Substitutions in a minibinder against an HNH endonuclease

The target was an HNH endonuclease, or possibly one domain of it, with this sequence: MEDGRLMKSERRLIVQLIPETAWYNNLRNAVKKSEWDKIRKKCYREANYTCEVCGGKGSKHPVECHELYTFEDGVIRLVGLIALCPDCHTSVHPGLANIRGKYAQAVNQLAKVNKITKGMAEAYYRDCFAEWRELSKVPEWKTDFSWIEGYLDG

The starting design was a 92-residue minibinder: MAIFEVTAENEEELIEILEELRKKYKNVLVLFRVPLGTKPTSRKLSKKDKETEKKTREMLKRLAEKGLIEPRVGKFYIGNNVYYIFRPKKKK

Predicted structure:
Amino acid sequence: MEDGRLMKSERRLIVQLIPETAWYNNLRNAVKKSEWDKIRKKCYREANYTCEVCGGKGSKHPVECHELYTFEDGVIRLVGLIALCPDCHTSVHPGLANIRGKYAQAVNQLAKVNKITKGMAEAYYRDCFAEWRELSKVPEWKTDFSWIEGYLDG
Amino acid sequence: MAIFEVTAENEEELIEILEELRKKYKNVLVLFRVPLGTKPTSRKLSKKDKETEKKTREMLKRLAEKGLIEPRVGKFYIGNNVYYIFRPKKKK
Repeated sequence: MEDGRLMKSERRLIVQLIPETAWYNNLRNAVKKSEWDKIRKKCYREANYTCEVCGGKGSKHPVECHELYTFEDGVIRLVGLIALCPDCHTSVHPGLANIRGKYAQAVNQLAKVNKITKGMAEAYYRDCFAEWRELSKVPEWKTDFSWIEGYLDG
Repeated sequence: MAIFEVTAENEEELIEILEELRKKYKNVLVLFRVPLGTKPTSRKLSKKDKETEKKTREMLKRLAEKGLIEPRVGKFYIGNNVYYIFRPKKKK
């Protein structure tokens, strides 16, 4: 691997905060529990039960299934599913991490995995919350989950 | 799924990076990060930042027309960056 090329493409944690006005508009709430269970288990298997960003595993649950979205023009669009170890999954949900008393752990994991300082990780979270506040001004969101169609068949 | 944050200074460099990722990984999702001059919101871009996004979108459209990426390109913002989300075309 070339050193300069590695700096230009890296696996990194990306934090996407669900707008307040789209709270229930995610894939997990849009499908039956039995369908979600099949989807998440496929996600785990395709990742060979290993975090797709950091390469690690949790002790009790090796990985968890995380949804990736875009939020554009009043539409929430599912664009992918990624397997994350519990520590990485906590770091991409800083609001929940804070409620559970794990905010410092979330900052540390984000900083470590993304190769940034703790101060830079905290600034990143502030930027994510700033974007979340702007997205939450949109009064209603439509959904596009078409990415999941055929996921279980493929 | 191999998910990569990518930066590039021009179209040629981006093409080289996408080819490398395509060769190494069967399923790649690219988060192409482009810096903007101000901290954008989804609704408040400067004129310069709008021009940057226009040029980037036109470049990505050319890559899709050349068969180098799939045409479905999404985006989102974090801080001073816009991220374009797309997939390189798979090799047979």

The site comprised a target loop running from Lys8 to Gln16, a strand surface including Leu68, Thr70, Val79 and Ile82, nearby Trp147, and a helical face from Tyr124 to Leu135. All structures and binding outcomes here came from computation, not experiment. Each candidate was compared with the parent, the best design up to that point.

Candidate 1, F4L/G74T/I78V, was predicted to bind far worse. In the parent, binder Phe4 lay against target Ser9, Glu10 and Arg11, Gly74 grazed target Thr70 and Glu72, and Ile78 rested on target Ile14, Tyr124, Asp127 and Cys128. Smaller side chains at 4 and 78 may have weakened packing, but the candidate could not be placed reliably, and no single substitution could be blamed.

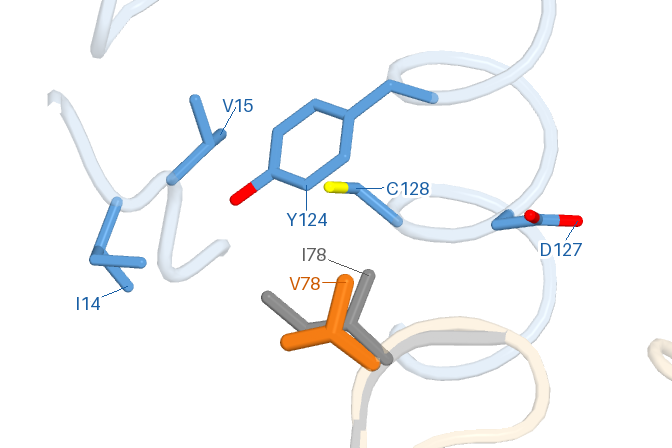
I78V is overlaid on the parent's pose near target Ile14, Tyr124, Asp127 and Cys128, with the old side chain gray, the new one orange and target residues blue. These views use one predicted model apiece and draw its polar contacts as dashes; the text goes by what most predictions agree on, which may be fewer bonds.

Candidate 2, N27R, left predicted binding about the same. Asn27, on the binder's second strand, had no consistent partner, and arginine only brushed target Glu46. Elsewhere, binder Glu5 lost its salt bridge to target Arg12. The parent was kept.

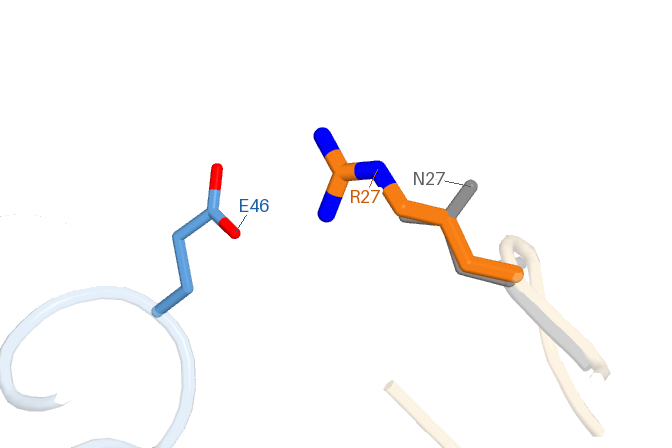
N27R is shown with target Glu46.

Candidate 3, E5L, was computed to be unfavorable. Both residues at this first-strand position made a backbone hydrogen bond with target Glu10, but leucine replaced the salt bridge to target Arg12 with packing. In this background, the nonpolar contact apparently did not repay the lost charge pair.

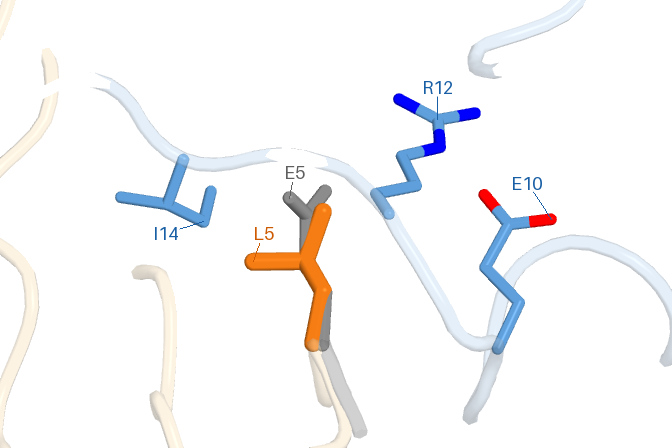
E5L is shown with target Glu10, Arg12 and Ile14.

Candidate 4, I3V, was predicted to improve binding and became the parent. On the first strand, valine sat against target Leu68 and Ile82, just as isoleucine had. Both are beta-branched and suit a strand. The smaller one may have fitted this hydrophobic patch more easily, though the unchanged partners did not explain the gain.

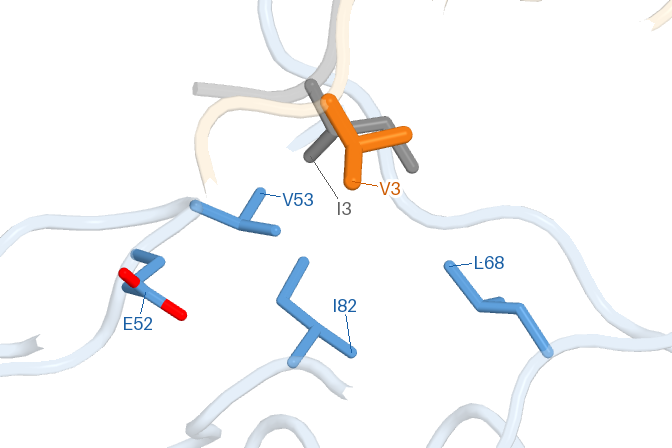
I3V is shown with target Glu52, Val53, Leu68 and Ile82.

Candidate 5, L29M, was predicted to impair binding. Either side chain touched target Val79 from the second strand, but binder Ile17 came away from target Lys8, and binder Ile85 from target Thr70. The longer, more flexible methionine may have shifted how the binder sat.

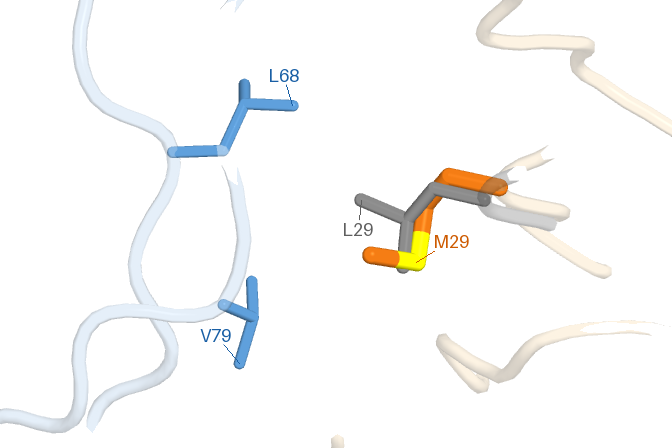
L29M is shown with target Leu68 and Val79.

Candidate 6, E5L/T41A/R87H, was computed to be favorable, and all three substitutions were carried forward. In the parent, loop residue Arg87 only skimmed target Val79 and Trp147, whereas histidine lay against Val79 and hydrogen-bonded to its backbone and to Trp147. Leu5 again exchanged the salt bridge to target Arg12 for packing. Loop residue Thr41 had rested on target Glu134, while alanine scarcely reached that helix.

Elsewhere, binder Met1 gained a backbone hydrogen bond with target Leu81, and binder Leu29 reached target Leu68. Binder Ser42 and Tyr83 lost their respective contacts with target Glu131 and Ile14. His87 was a plausible contributor, since E5L alone had been unfavorable earlier, but the combination did not isolate its effect.

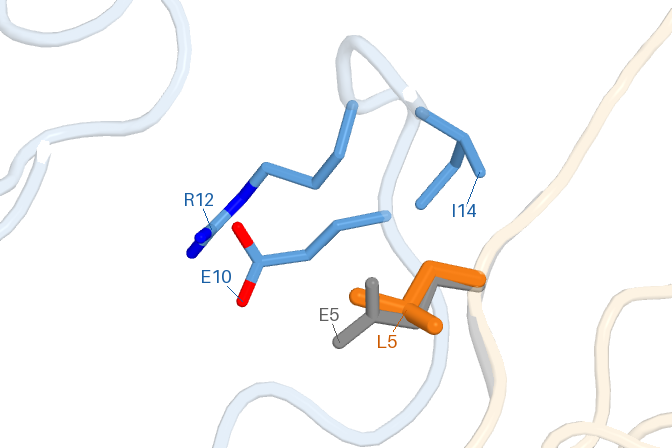
E5L is shown beside target Glu10, Arg12 and Ile14.

Candidate 7, N80K, made no appreciable difference to predicted binding and was not kept. Neither side chain at this binder loop position engaged the target steadily, so the added charge presumably had nothing to pair with.

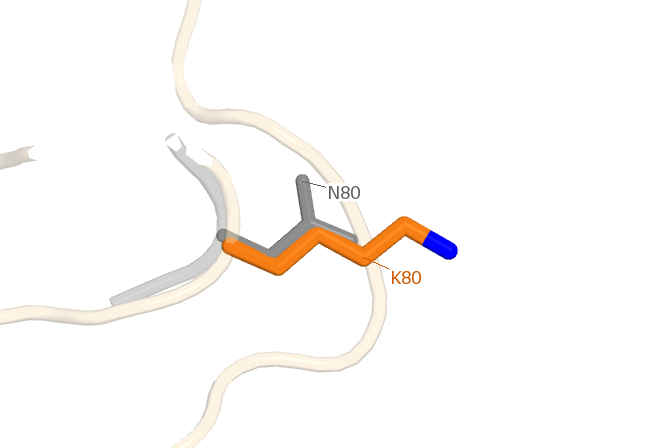
N80K is shown with no target residue near enough to draw.

Candidate 8, K54R, was computed to be neutral, and the parent stood. The substitution preserved a positive charge on the binder's second helix, where neither residue made lasting contact with the target.

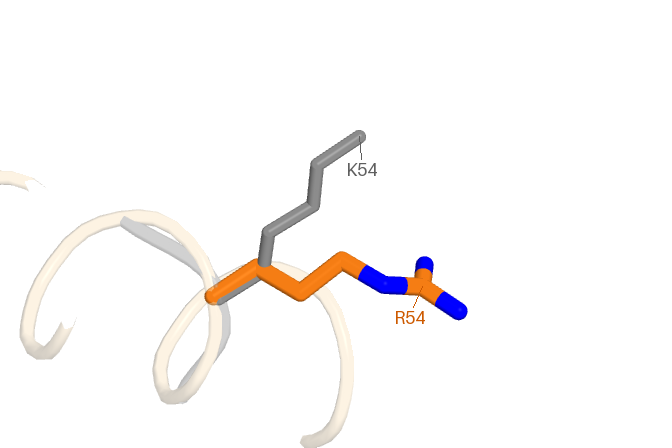
K54R is shown with no target residue in drawing range.

Candidate 9, F4H/I17N/I78H, was predicted to impair binding severely. Binder Phe4 had spanned target Ser9 through Arg11, but histidine kept only Arg11. On the first helix, Ile17 had leaned on target Lys8, whereas asparagine met target Met7. His78, on the third strand, retained isoleucine's packing against target Tyr124, Asp127 and Cys128 and added a hydrogen bond to the Tyr124 backbone.

Binder Val6 and Phe76 also lost contact with target Ser9 and Gln16, respectively, while binder Arg72 gained a hydrogen bond to target Ser146. New polar contacts seemingly could not compensate for the hydrophobic side chains removed, though each substitution's share was unknown.

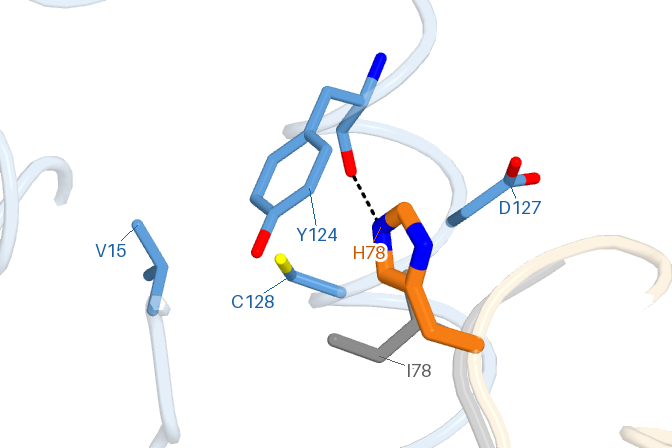
I78H is shown with target Val15, Tyr124, Asp127 and Cys128.

Candidate 10 repeated N27R on the current parent, and predicted binding was essentially unchanged. Unlike asparagine, arginine lay against target Glu46 and Tyr151 and formed a salt bridge with Glu46. Binder Lys26 also engaged target Glu46 and Gly154, and binder Met1 settled against target Leu81. Repulsion between Arg27 and nearby target Lys42 may have offset these additions. The substitution was not retained.

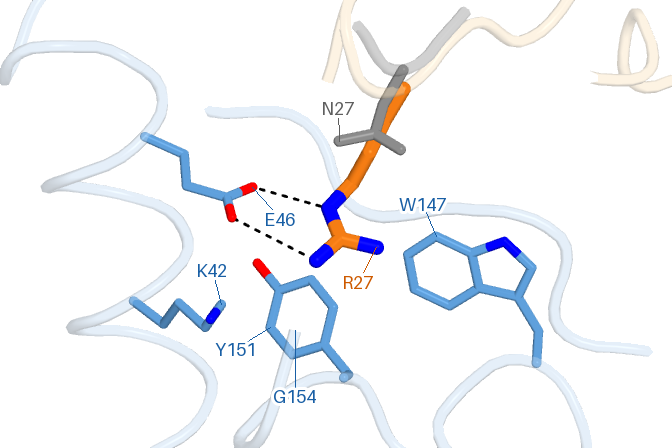
N27R is shown with target Lys42, Glu46, Trp147, Tyr151 and Gly154.

Candidate 11, E9D/R43E/R72M, was predicted to bind worse. All three positions lay in binder loops. Asp9 preserved the salt bridge to target Lys8, but charge reversal at 43 removed the one to target Glu131. Met72 gave up arginine's salt bridge to target Asp144 and most of its contact with target Arg77. The lost charge pairs probably outweighed any relief from having two arginines close together.

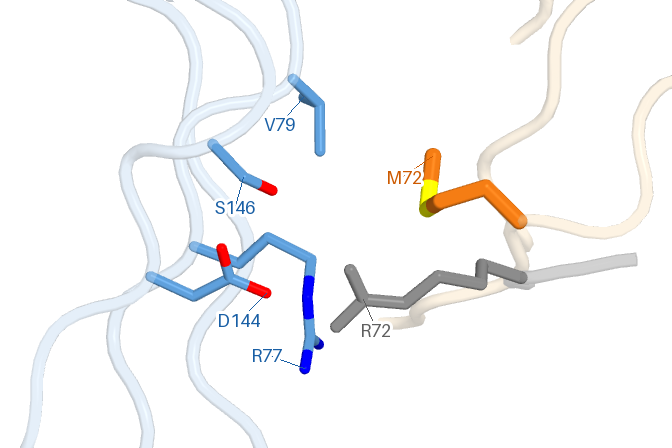
R72M is shown with target Arg77, Val79, Asp144 and Ser146.

Candidate 12, F4K/T7E/R72E, was computed to be strongly unfavorable. Of phenylalanine's target partners, Lys4 kept only Glu10. Glu7 lost threonine's backbone hydrogen bond with target Lys8, and Glu72 lost the salt bridge to target Asp144. Binder Met1 no longer hydrogen-bonded to target Leu81, nor did binder Glu13 pack against Lys8. The losses suggested a loosened first strand, without singling out a cause.

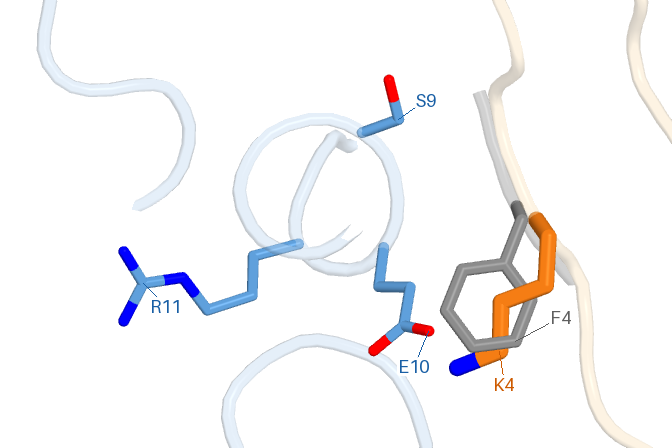
F4K is shown with target Ser9, Glu10 and Arg11.

Candidate 13, L5P, was predicted to bind much worse. Proline touched target Arg12 and Ile14 but lost the backbone hydrogen bond with target Glu10 that both glutamate and leucine had made. Binder Phe4 also slipped off Glu10, and binder Ile78 off target Asp127. Proline lacks an amide hydrogen and restricts the backbone, so it probably disrupted pairing with the target loop.

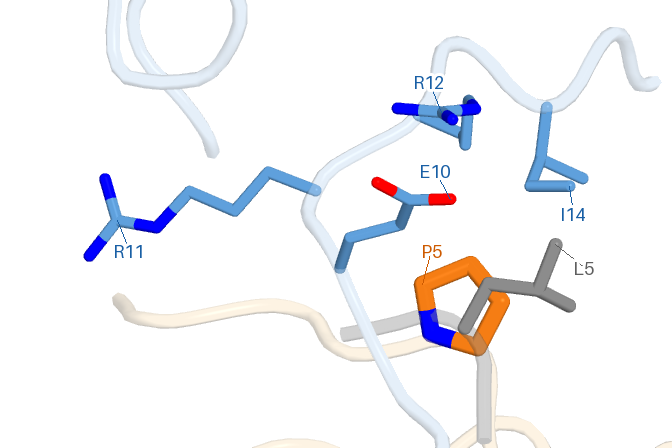
L5P is shown with target Glu10, Arg11, Arg12 and Ile14.

Candidate 14, H87V, was predicted to impair binding greatly. Valine made no stable contact, and its short, nonpolar side chain could not reproduce histidine's hydrogen bonds to target Val79 and Trp147. Binder Met1, Leu29 and Phe76 lost contacts with target Leu81, Leu68 and Gln16, respectively, although binder Leu21 reached target Ser9. This single substitution suggested that His87 helped anchor the wider interface.

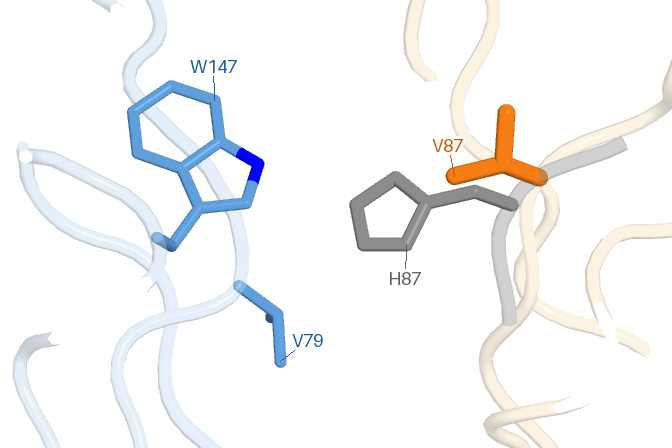
H87V is shown with target Val79 and Trp147.

Candidate 15 repeated L29M on the current parent and was computed to be highly unfavorable. Methionine still met target Leu68 and Val79, but the hydrogen bonds from binder Met1 to target Leu81 and from binder His87 to target Trp147 disappeared, as did the packing of binder Phe76 on target Gln16. In both backgrounds, methionine seemed to keep its local partners at the expense of contacts elsewhere.

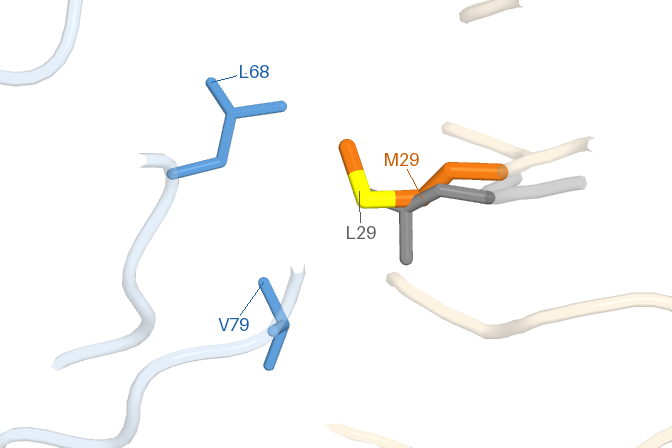
L29M is shown beside target Leu68 and Val79.

Candidate 16, I85L, was predicted to bind about as well as the parent and was not adopted. Both isomers rested on target Thr70 from the fourth strand, suggesting some tolerance of shape. Binder Ser42 gained a hydrogen bond to target Glu131, and binder Arg43 a salt bridge to target Glu134, without evident benefit.

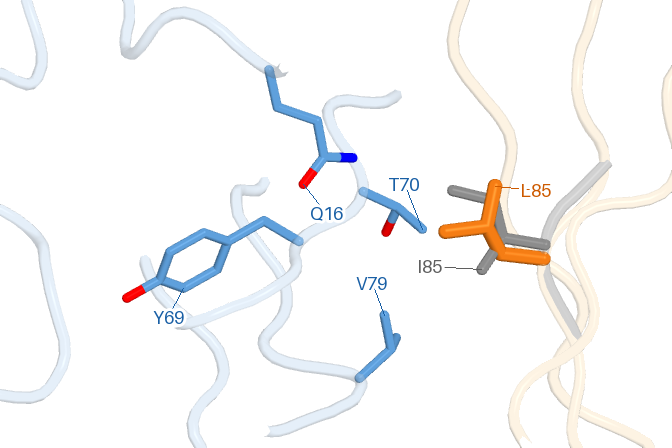
I85L is shown with target Gln16, Tyr69, Thr70 and Val79.

The best design overall was candidate 6, which carried I3V/E5L/T41A/R87H and was predicted to bind far better than the starting design, with a confidently modelled interface. Its sequence was: MAVFLVTAENEEELIEILEELRKKYKNVLVLFRVPLGTKPASRKLSKKDKETEKKTREMLKRLAEKGLIEPRVGKFYIGNNVYYIFHPKKKK

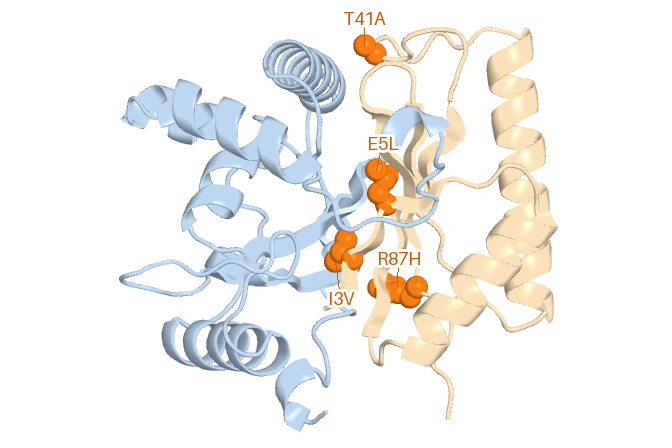
The whole final complex is shown with the target pale blue, the binder pale orange and the side chains that differ from the start as orange spheres.

Against this target, the predictions favored a first strand whose backbone paired with target Glu10 and Lys8 through binder positions 5 and 7. They favored valine over isoleucine at 3, against target Leu68 and Ile82, leucine at 29, against target Leu68 and Val79, and a hydrogen-bonding histidine at 87, between target Val79 and Trp147. Combined substitutions gave less direct support for hydrophobic Phe4, Ile17 and Ile78, and for positive Arg43 and Arg72 facing target Glu131 and Asp144.

The predictions disfavored proline at 5, methionine at 29 and valine at 87, and favored leucine at 5 only alongside T41A/R87H. Isoleucine and leucine served about equally at 85, and the positive side chains tried at 27, 54 and 80 brought no computed advantage.